Client: The target is a DUF2922 domain-containing protein from Eubacteriales, possibly a single domain of it: MAKSLIMVFQNEAGKNVSISIPNVKDEITENDVKVVMQNIIEKNIFTSTGGDLITIMSAQVVNRDVQELSVR

The starting nanobody, numbered sequentially rather than by an antibody scheme, is: EVQLVESGGGQVETGGSLRLSCQASGSVSSILLMAWFRQRPGKEREFVATILSGNDETTYGSSVKGRFTISRDNAKSTVYLQMNSLKPEDTAVYYCYALMLRSESWGQGTQVTVSS

Modelled complex:
Amino acid sequence: MAKSLIMVFQNEAGKNVSISIPNVKDEITENDVKVVMQNIIEKNIFTSTGGDLITIMSAQVVNRDVQELSVR
Amino acid sequence: EVQLVESGGGQVETGGSLRLSCQASGSVSSILLMAWFRQRPGKEREFVATILSGNDETTYGSSVKGRFTISRDNAKSTVYLQMNSLKPEDTAVYYCYALMLRSESWGQGTQVTVSS
Repeated sequence: MAKSLIMVFQNEAGKNVSISIPNVKDEITENDVKVVMQNIIEKNIFTSTGGDLITIMSAQVVNRDVQELSVR
Repeated sequence: EVQLVESGGGQVETGGSLRLSCQASGSVSSILLMAWFRQRPGKEREFVATILSGNDETTYGSSVKGRFTISRDNAKSTVYLQMNSLKPEDTAVYYCYALMLRSESWGQGTQVTVSS
């Protein structure tokens, strides 16, 4: 089952910035995500129009289930 | 585990262009994003460009925006950095980087030298 990881940060201008990564196949724990988000901030890997990402705001895993219906 | 191999570095004149390549191998499906960093002489390693897995969203450091382009060939598990309008200030060792959920990988670096 494919999952999307959504990570929300706040930039230097006080605006929220979302980074969404689809099709994460690995098991995802809260600690794993916290470490990833800290890394993104520490290495300045992702910037925005309002400056660098400086604060972790939230994260969520979105699962999508598809039920195929028989119509033939 | 992911291994990264950079290539494409070299010497070029001011105003010239180079294209760096970074080929990923191993557990490449676990990569969340790939990036380029550089270390200029006497400076700390600094961010250059990032590309996200899956949606190809990119970001750039302010000193390279408009001159450098990061891109990906998913079939080859390869990320590129097209460097145009090169300046002597771009002289550095360029490092490929990959971030996974529980690990990170760095390439060994490729030297880019921009002469006057």

Consultant: Every structure and binding outcome I describe is a computational prediction, not a measurement.

Client: In the binder's CDR3, R102 forms a salt bridge with target D32 and a hydrogen bond to the E27 backbone. Binder E104 pairs with target K43 and hydrogen-bonds to N39. How is binding affected by R102→Y/E104→T?

Consultant: Very negatively, the prediction says, and no reliable bound structure emerges. Removing both charges at once probably costs the loop its anchors, though I can't divide the blame.

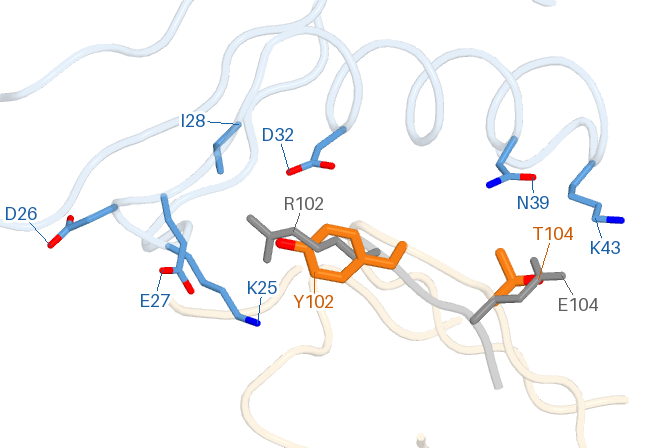
R102→Y/E104→T near target E27, D32, N39 and K43, with old side chains gray, new ones orange and target residues blue. Dashes in these pictures mark polar contacts in a single prediction; the text counts only contacts that most of the models share.

Client: Binder S30, in CDR1, only brushes target D26. Does S30→K favour binding or disfavour it?

Consultant: Neither, in the model. The lysine also just grazes D26, and it is binder R102 that gains a salt bridge there. A nearby opposite charge doesn't guarantee a useful pair. The starting design stays.

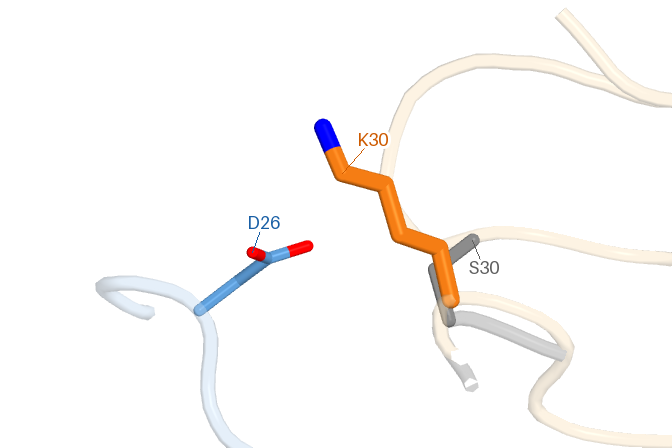
S30→K beside target D26.

Client: Binder N55, in CDR2, hydrogen-bonds to the backbone of target S20, and M100, in CDR3, skims target V36. Give me a call on N55→D/M100→G: keep, cut or indifferent?

Consultant: Indifferent; predicted binding is flat. The aspartate trades the hydrogen bond for contact with target P22, and the glycine remains marginal. Neither original side chain looks essential, but we retain both.

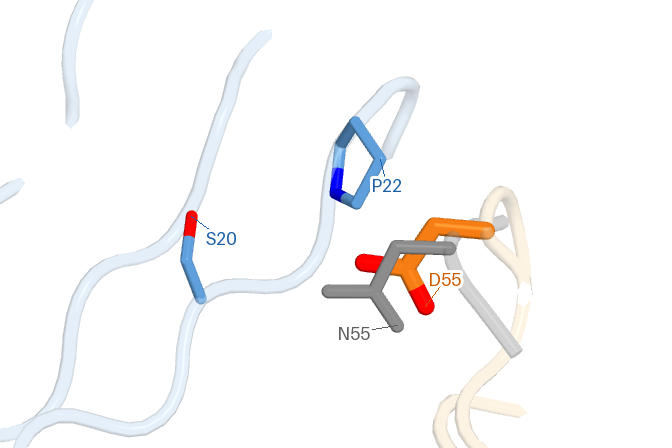
N55→D with target S20 and P22.

Client: Binder L52, in CDR2, rests against target I19 and F46. What does L52→P do to binding?

Consultant: It lowers predicted binding. Proline only grazes target S20. Binder L33 and T50 pick up target F46, and N55 picks up P22, but T50 loses its hydrogen bond to the target I45 backbone. Proline probably offers too little reach and constrains the loop.

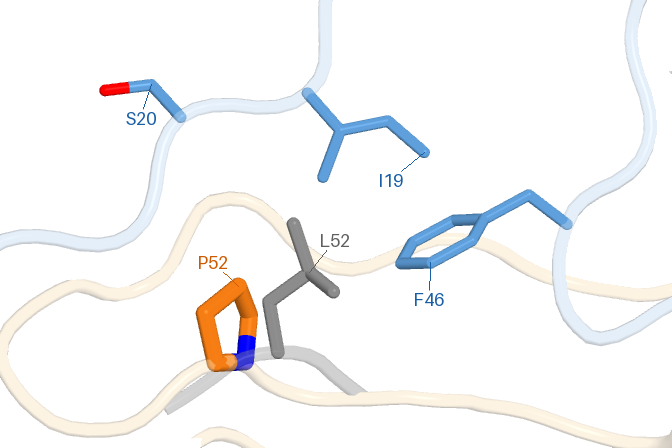
L52→P with target I19, S20 and F46.

Client: Binder S29, in CDR1, has no lasting target contact, while T59, in CDR2, lies against target F46. Is S29→D/T59→H favourable or unfavourable?

Consultant: Favourable, by prediction, and this becomes the best design so far. The histidine stays on F46, and the aspartate just reaches target K25. Binder L33 and T50 join in on F46 and N55 meets target P22, while binder Y97 and L99 ease off target I45 and I40. Fuller coverage of F46 may explain the gain, but neither replacement can be credited alone.

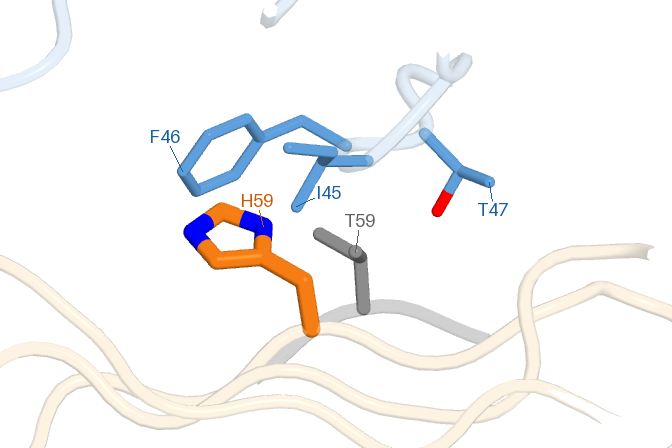
T59→H with target I45, F46 and T47.

Client: Binder N55 now sits on target P22, and Y97, in CDR3, lies along target K43. Keep, cut or indifferent on N55→Y/Y97→R?

Consultant: Cut; predicted binding falls sharply, with no dependable pose. Arginine beside the target's lysine could be repelled, and tyrosine could crowd P22, but both are conjecture.

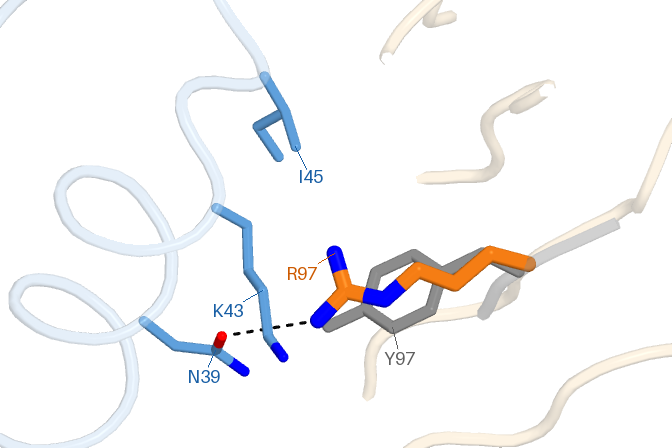
Y97→R with target N39, K43 and I45.

Client: Binder L52 contacts target F46, and L101, in CDR3, contacts target I28 and D32. How does binding respond to L52→M/L101→V?

Consultant: Very badly, in the model. Methionine adds target I21, but valine loses I28. Binder L99 gains contact with target N39, while two hydrogen bonds disappear: binder S30 to target D26, and binder E104 to N39. Valine may be too short, although methionine could share responsibility.

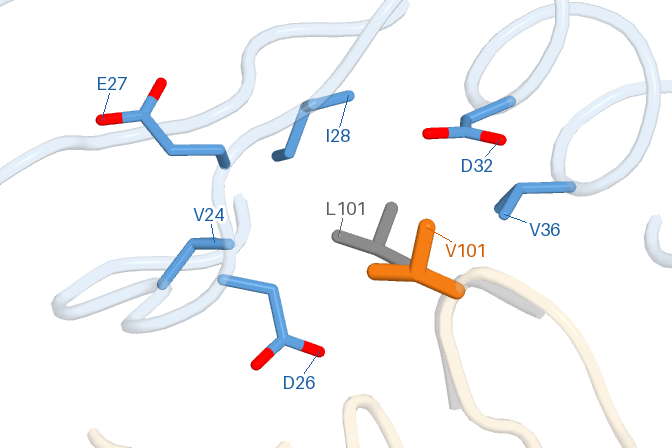
L101→V with target I28, D32 and their neighbours.

Client: Take binder L101 alone, still against target I28 and D32. Does L101→M help or hurt?

Consultant: Neither, the prediction suggests. Methionine holds both contacts, though binder T50 slips off target F46. A flexible hydrophobic chain with enough reach seems an adequate substitute. Leucine stays.

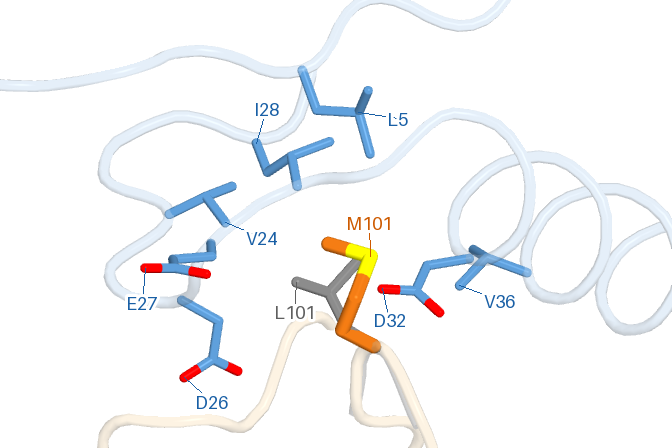
L101→M with target I28, D32 and surrounding residues.

Client: Binder L32, in CDR1, nestles among target I21, V24 and V36. What's your call on L32→I?

Consultant: Cut; modelled binding worsens. Isoleucine keeps I21 and V36 but misses V24, and binder S30 loses its bond to target D26. The two side chains are the same size, so branching closer to the backbone probably fits this patch less well.

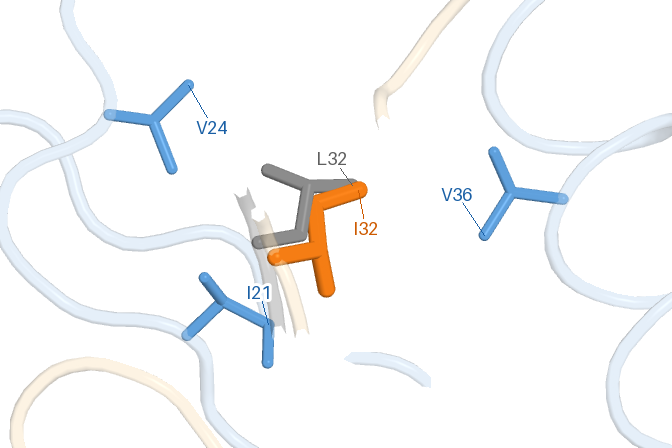
L32→I with target I21, V24 and V36.

Client: Back at binder L101, which covers target I28 and D32, how is binding affected by L101→H?

Consultant: The predicted effect is strongly negative. Histidine touches both, and binder L99 gains target N39. However, binder S30, R102 and E104 lose their hydrogen bonds to target D26, the E27 backbone and N39, respectively. A rigid polar ring may unsettle the loop where leucine and methionine fit.

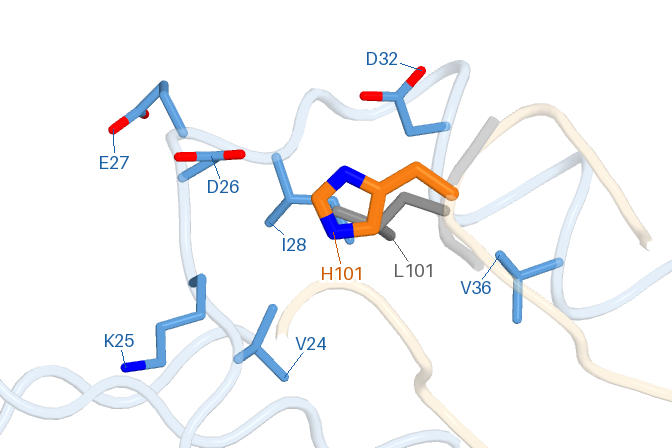
L101→H with target D26, E27, I28 and D32.

Client: Binder L52 leans on target F46. Does L52→I favour binding or disfavour it?

Consultant: It favours predicted binding, giving a new best design so far. Isoleucine keeps F46 and adds target I21, joining two hydrophobic spots. Methionine reaches both too, in a mutant that fares poorly with L101→V, so isoleucine's shape may matter as well as its contacts.

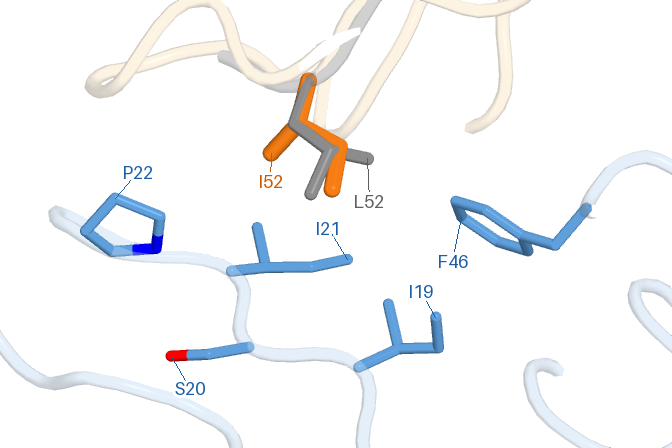
L52→I with target I21, F46 and nearby residues.

Client: Binder L32 contacts target I21, V24 and V36, and binder N55 contacts target P22. Would you keep, cut or shrug at L32→P/N55→R?

Consultant: Cut; computed binding is far worse. Proline retains only I21, and arginine merely skims target S20 and P22. Binder D29 gains a salt bridge to target K25 and L99 meets N39, but the bonds from binder S30 to target D26 and E104 to N39 go. Lost hydrophobic packing is a plausible cause, in line with L32→I, though arginine may contribute.

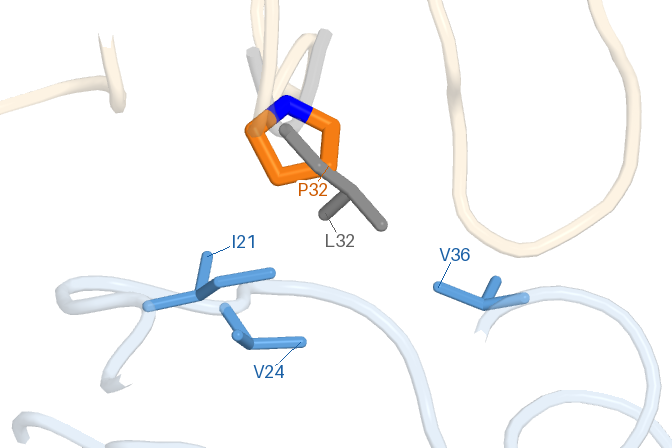
L32→P with target I21, V24 and V36.

Client: Binder L33, in CDR1, covers target I45 and F46, and Y97 flanks target K43. How does L33→T/Y97→D affect binding?

Consultant: Negatively, as modelled. Threonine barely reaches target I21, I45 and F46, and aspartate finds no stable partner despite the nearby lysine. Binder E104 lies against K43 but loses its bond to target N39. Both replacements give up nonpolar surface, which probably accounts for the drop.

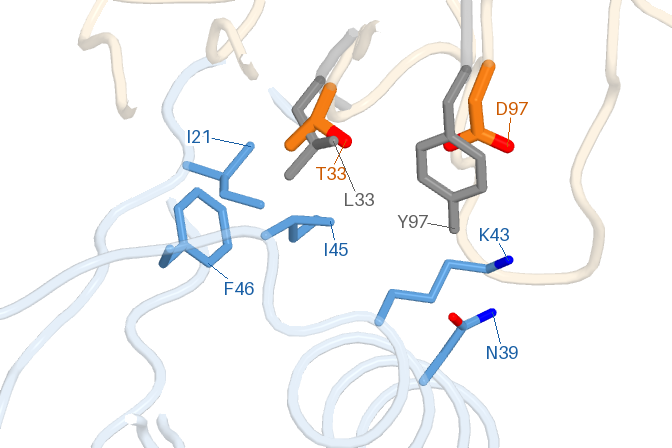
L33→T/Y97→D with target I21, N39, K43, I45 and F46.

Client: Binder Y97 and E104 both engage target K43, and E104 also bonds to N39. Is Y97→N/E104→S good or bad for binding?

Consultant: Very bad, according to the prediction. Asparagine makes no lasting contact, and serine hardly touches K43. Binder framework residue W106 also leaves K43, though L99 gains target I40. That lysine seems to need aromatic surfaces along its chain and an acid at its tip.

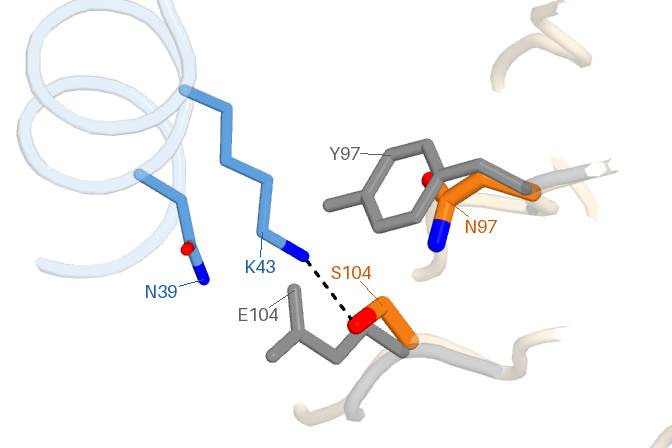
Y97→N/E104→S with target N39 and K43.

Client: In CDR2, binder T50 hydrogen-bonds to the target I45 backbone and touches F46, while G54 grazes target P22 and N23. Your call on T50→F/G54→R?

Consultant: Cut; predicted binding is much worse, and the model settles on no trustworthy pose. Phenylalanine has no hydroxyl to offer the target backbone, and both replacements add considerable bulk. Either could be responsible.

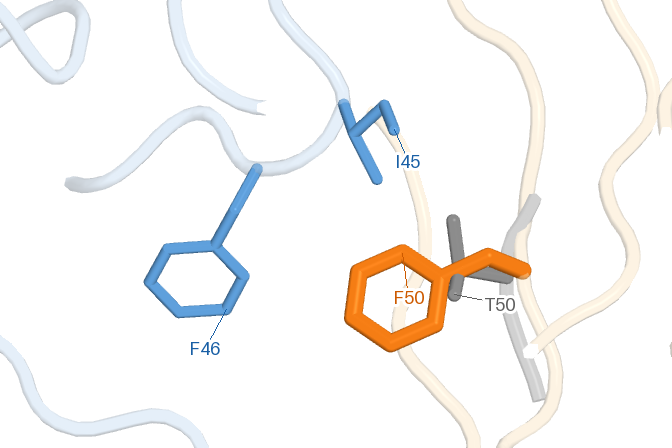
T50→F with target I45 and F46.

Client: With binder G54 just touching target P22 and N23, and Y97 against target K43, how is binding affected by G54→V/Y97→L?

Consultant: Severely for the worse, in the prediction, again without a credible pose. Valine may strain a turn suited to glycine, or leucine may be a poor substitute for the aromatic ring. This pair can't separate the two.

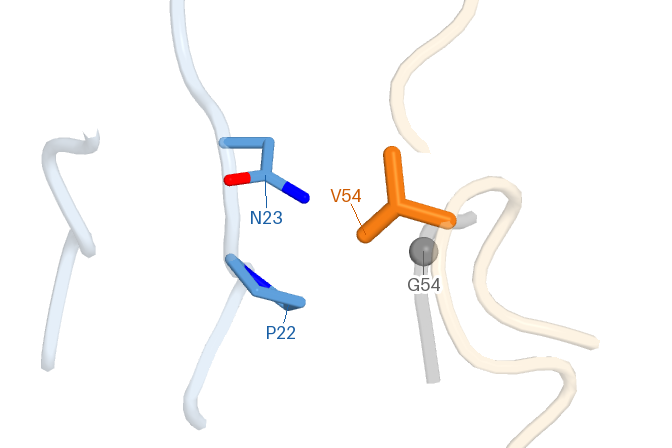
G54→V with target P22 and N23.

Client: In CDR3, binder L99 lightly touches target V36, N39 and I40. R102 still pairs with target D32 and bonds to the E27 backbone. Does L99→M/R102→K favour binding or disfavour it?

Consultant: Favours it, computationally, and this is now the best design so far. Methionine settles onto N39 and I40. Lysine keeps the D32 salt bridge without the E27 bond. Closer packing with the charge preserved is a reasonable explanation, though the replacements aren't assessed separately.

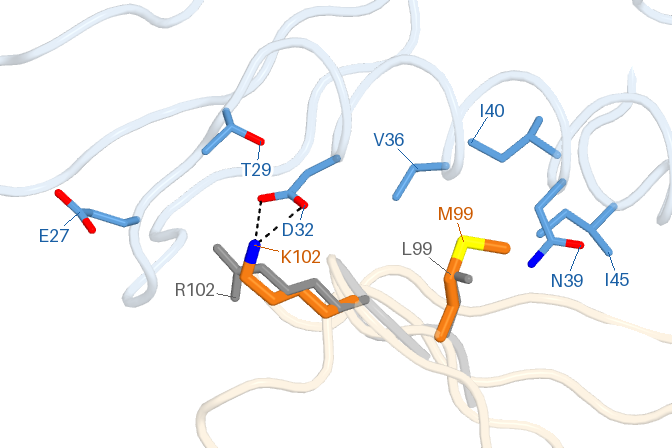
L99→M/R102→K with target E27, D32, V36, N39 and I40.

Client: Binder G54 still makes only glancing contact with target P22 and N23. Keep, cut or indifferent on G54→S?

Consultant: Cut; predicted binding drops steeply. Serine sits against P22 and hydrogen-bonds to its backbone, so the contacts don't explain the loss. Perhaps the loop needs a conformation that only glycine adopts easily, which would also fit the arginine and valine mutants.

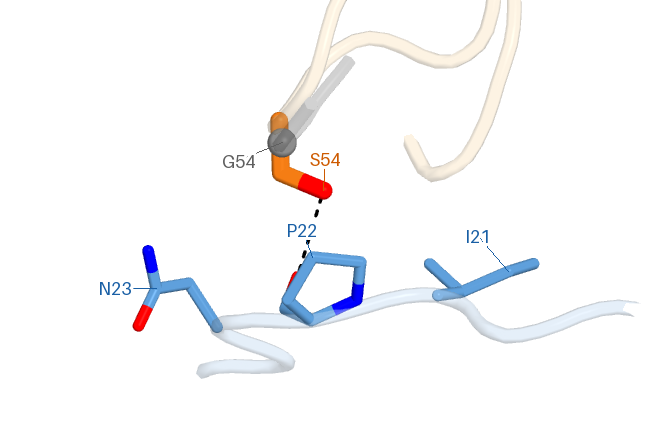
G54→S with target I21, P22 and N23.

Client: Which design comes out best overall?

Consultant: The one carrying S29→D/L52→I/T59→H/L99→M/R102→K. It has a confidently modelled interface and far better predicted binding than the start. Its sequence is: EVQLVESGGGQVETGGSLRLSCQASGSVDSILLMAWFRQRPGKEREFVATIISGNDETHYGSSVKGRFTISRDNAKSTVYLQMNSLKPEDTAVYYCYAMMLKSESWGQGTQVTVSS

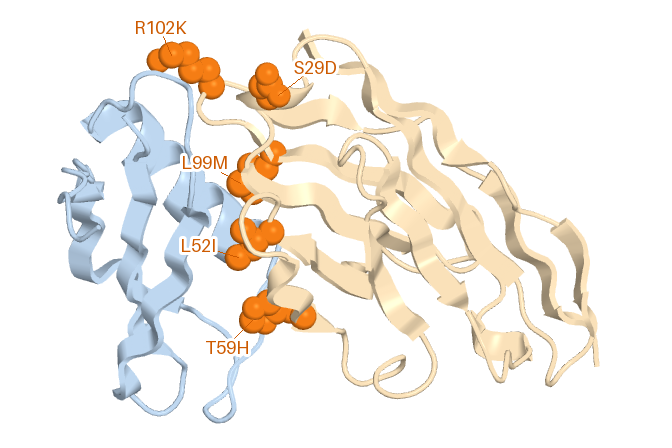
The final complex, with the target pale blue, the binder pale orange and side chains that differ from the start as orange spheres.

Client: So what does this target want from a binder?

Consultant: The predictions favour well-fitted hydrophobic side chains backed by two salt bridges. Binder L32 covers target I21, V24 and V36, and binder I52 spans target I21 and F46. Binder L33 and framework F37 and F47 gather around target I45. Binder T50 and H59 both touch target F46 and hydrogen-bond on either side of it, to I45 and T47.

In CDR3, they favour methionine at 99 against target N39 and I40, and leucine or methionine at 101 against target I28. A positive charge at binder 102 meets target D32, while binder E104, Y97 and W106 surround target K43.

They argue against replacing binder G54, or using proline at 52, isoleucine at 32 or histidine at 101. Every mutant that changes binder Y97 or E104 is also predicted to bind worse, though always alongside another replacement. An added contact alone is no assurance of better predicted binding.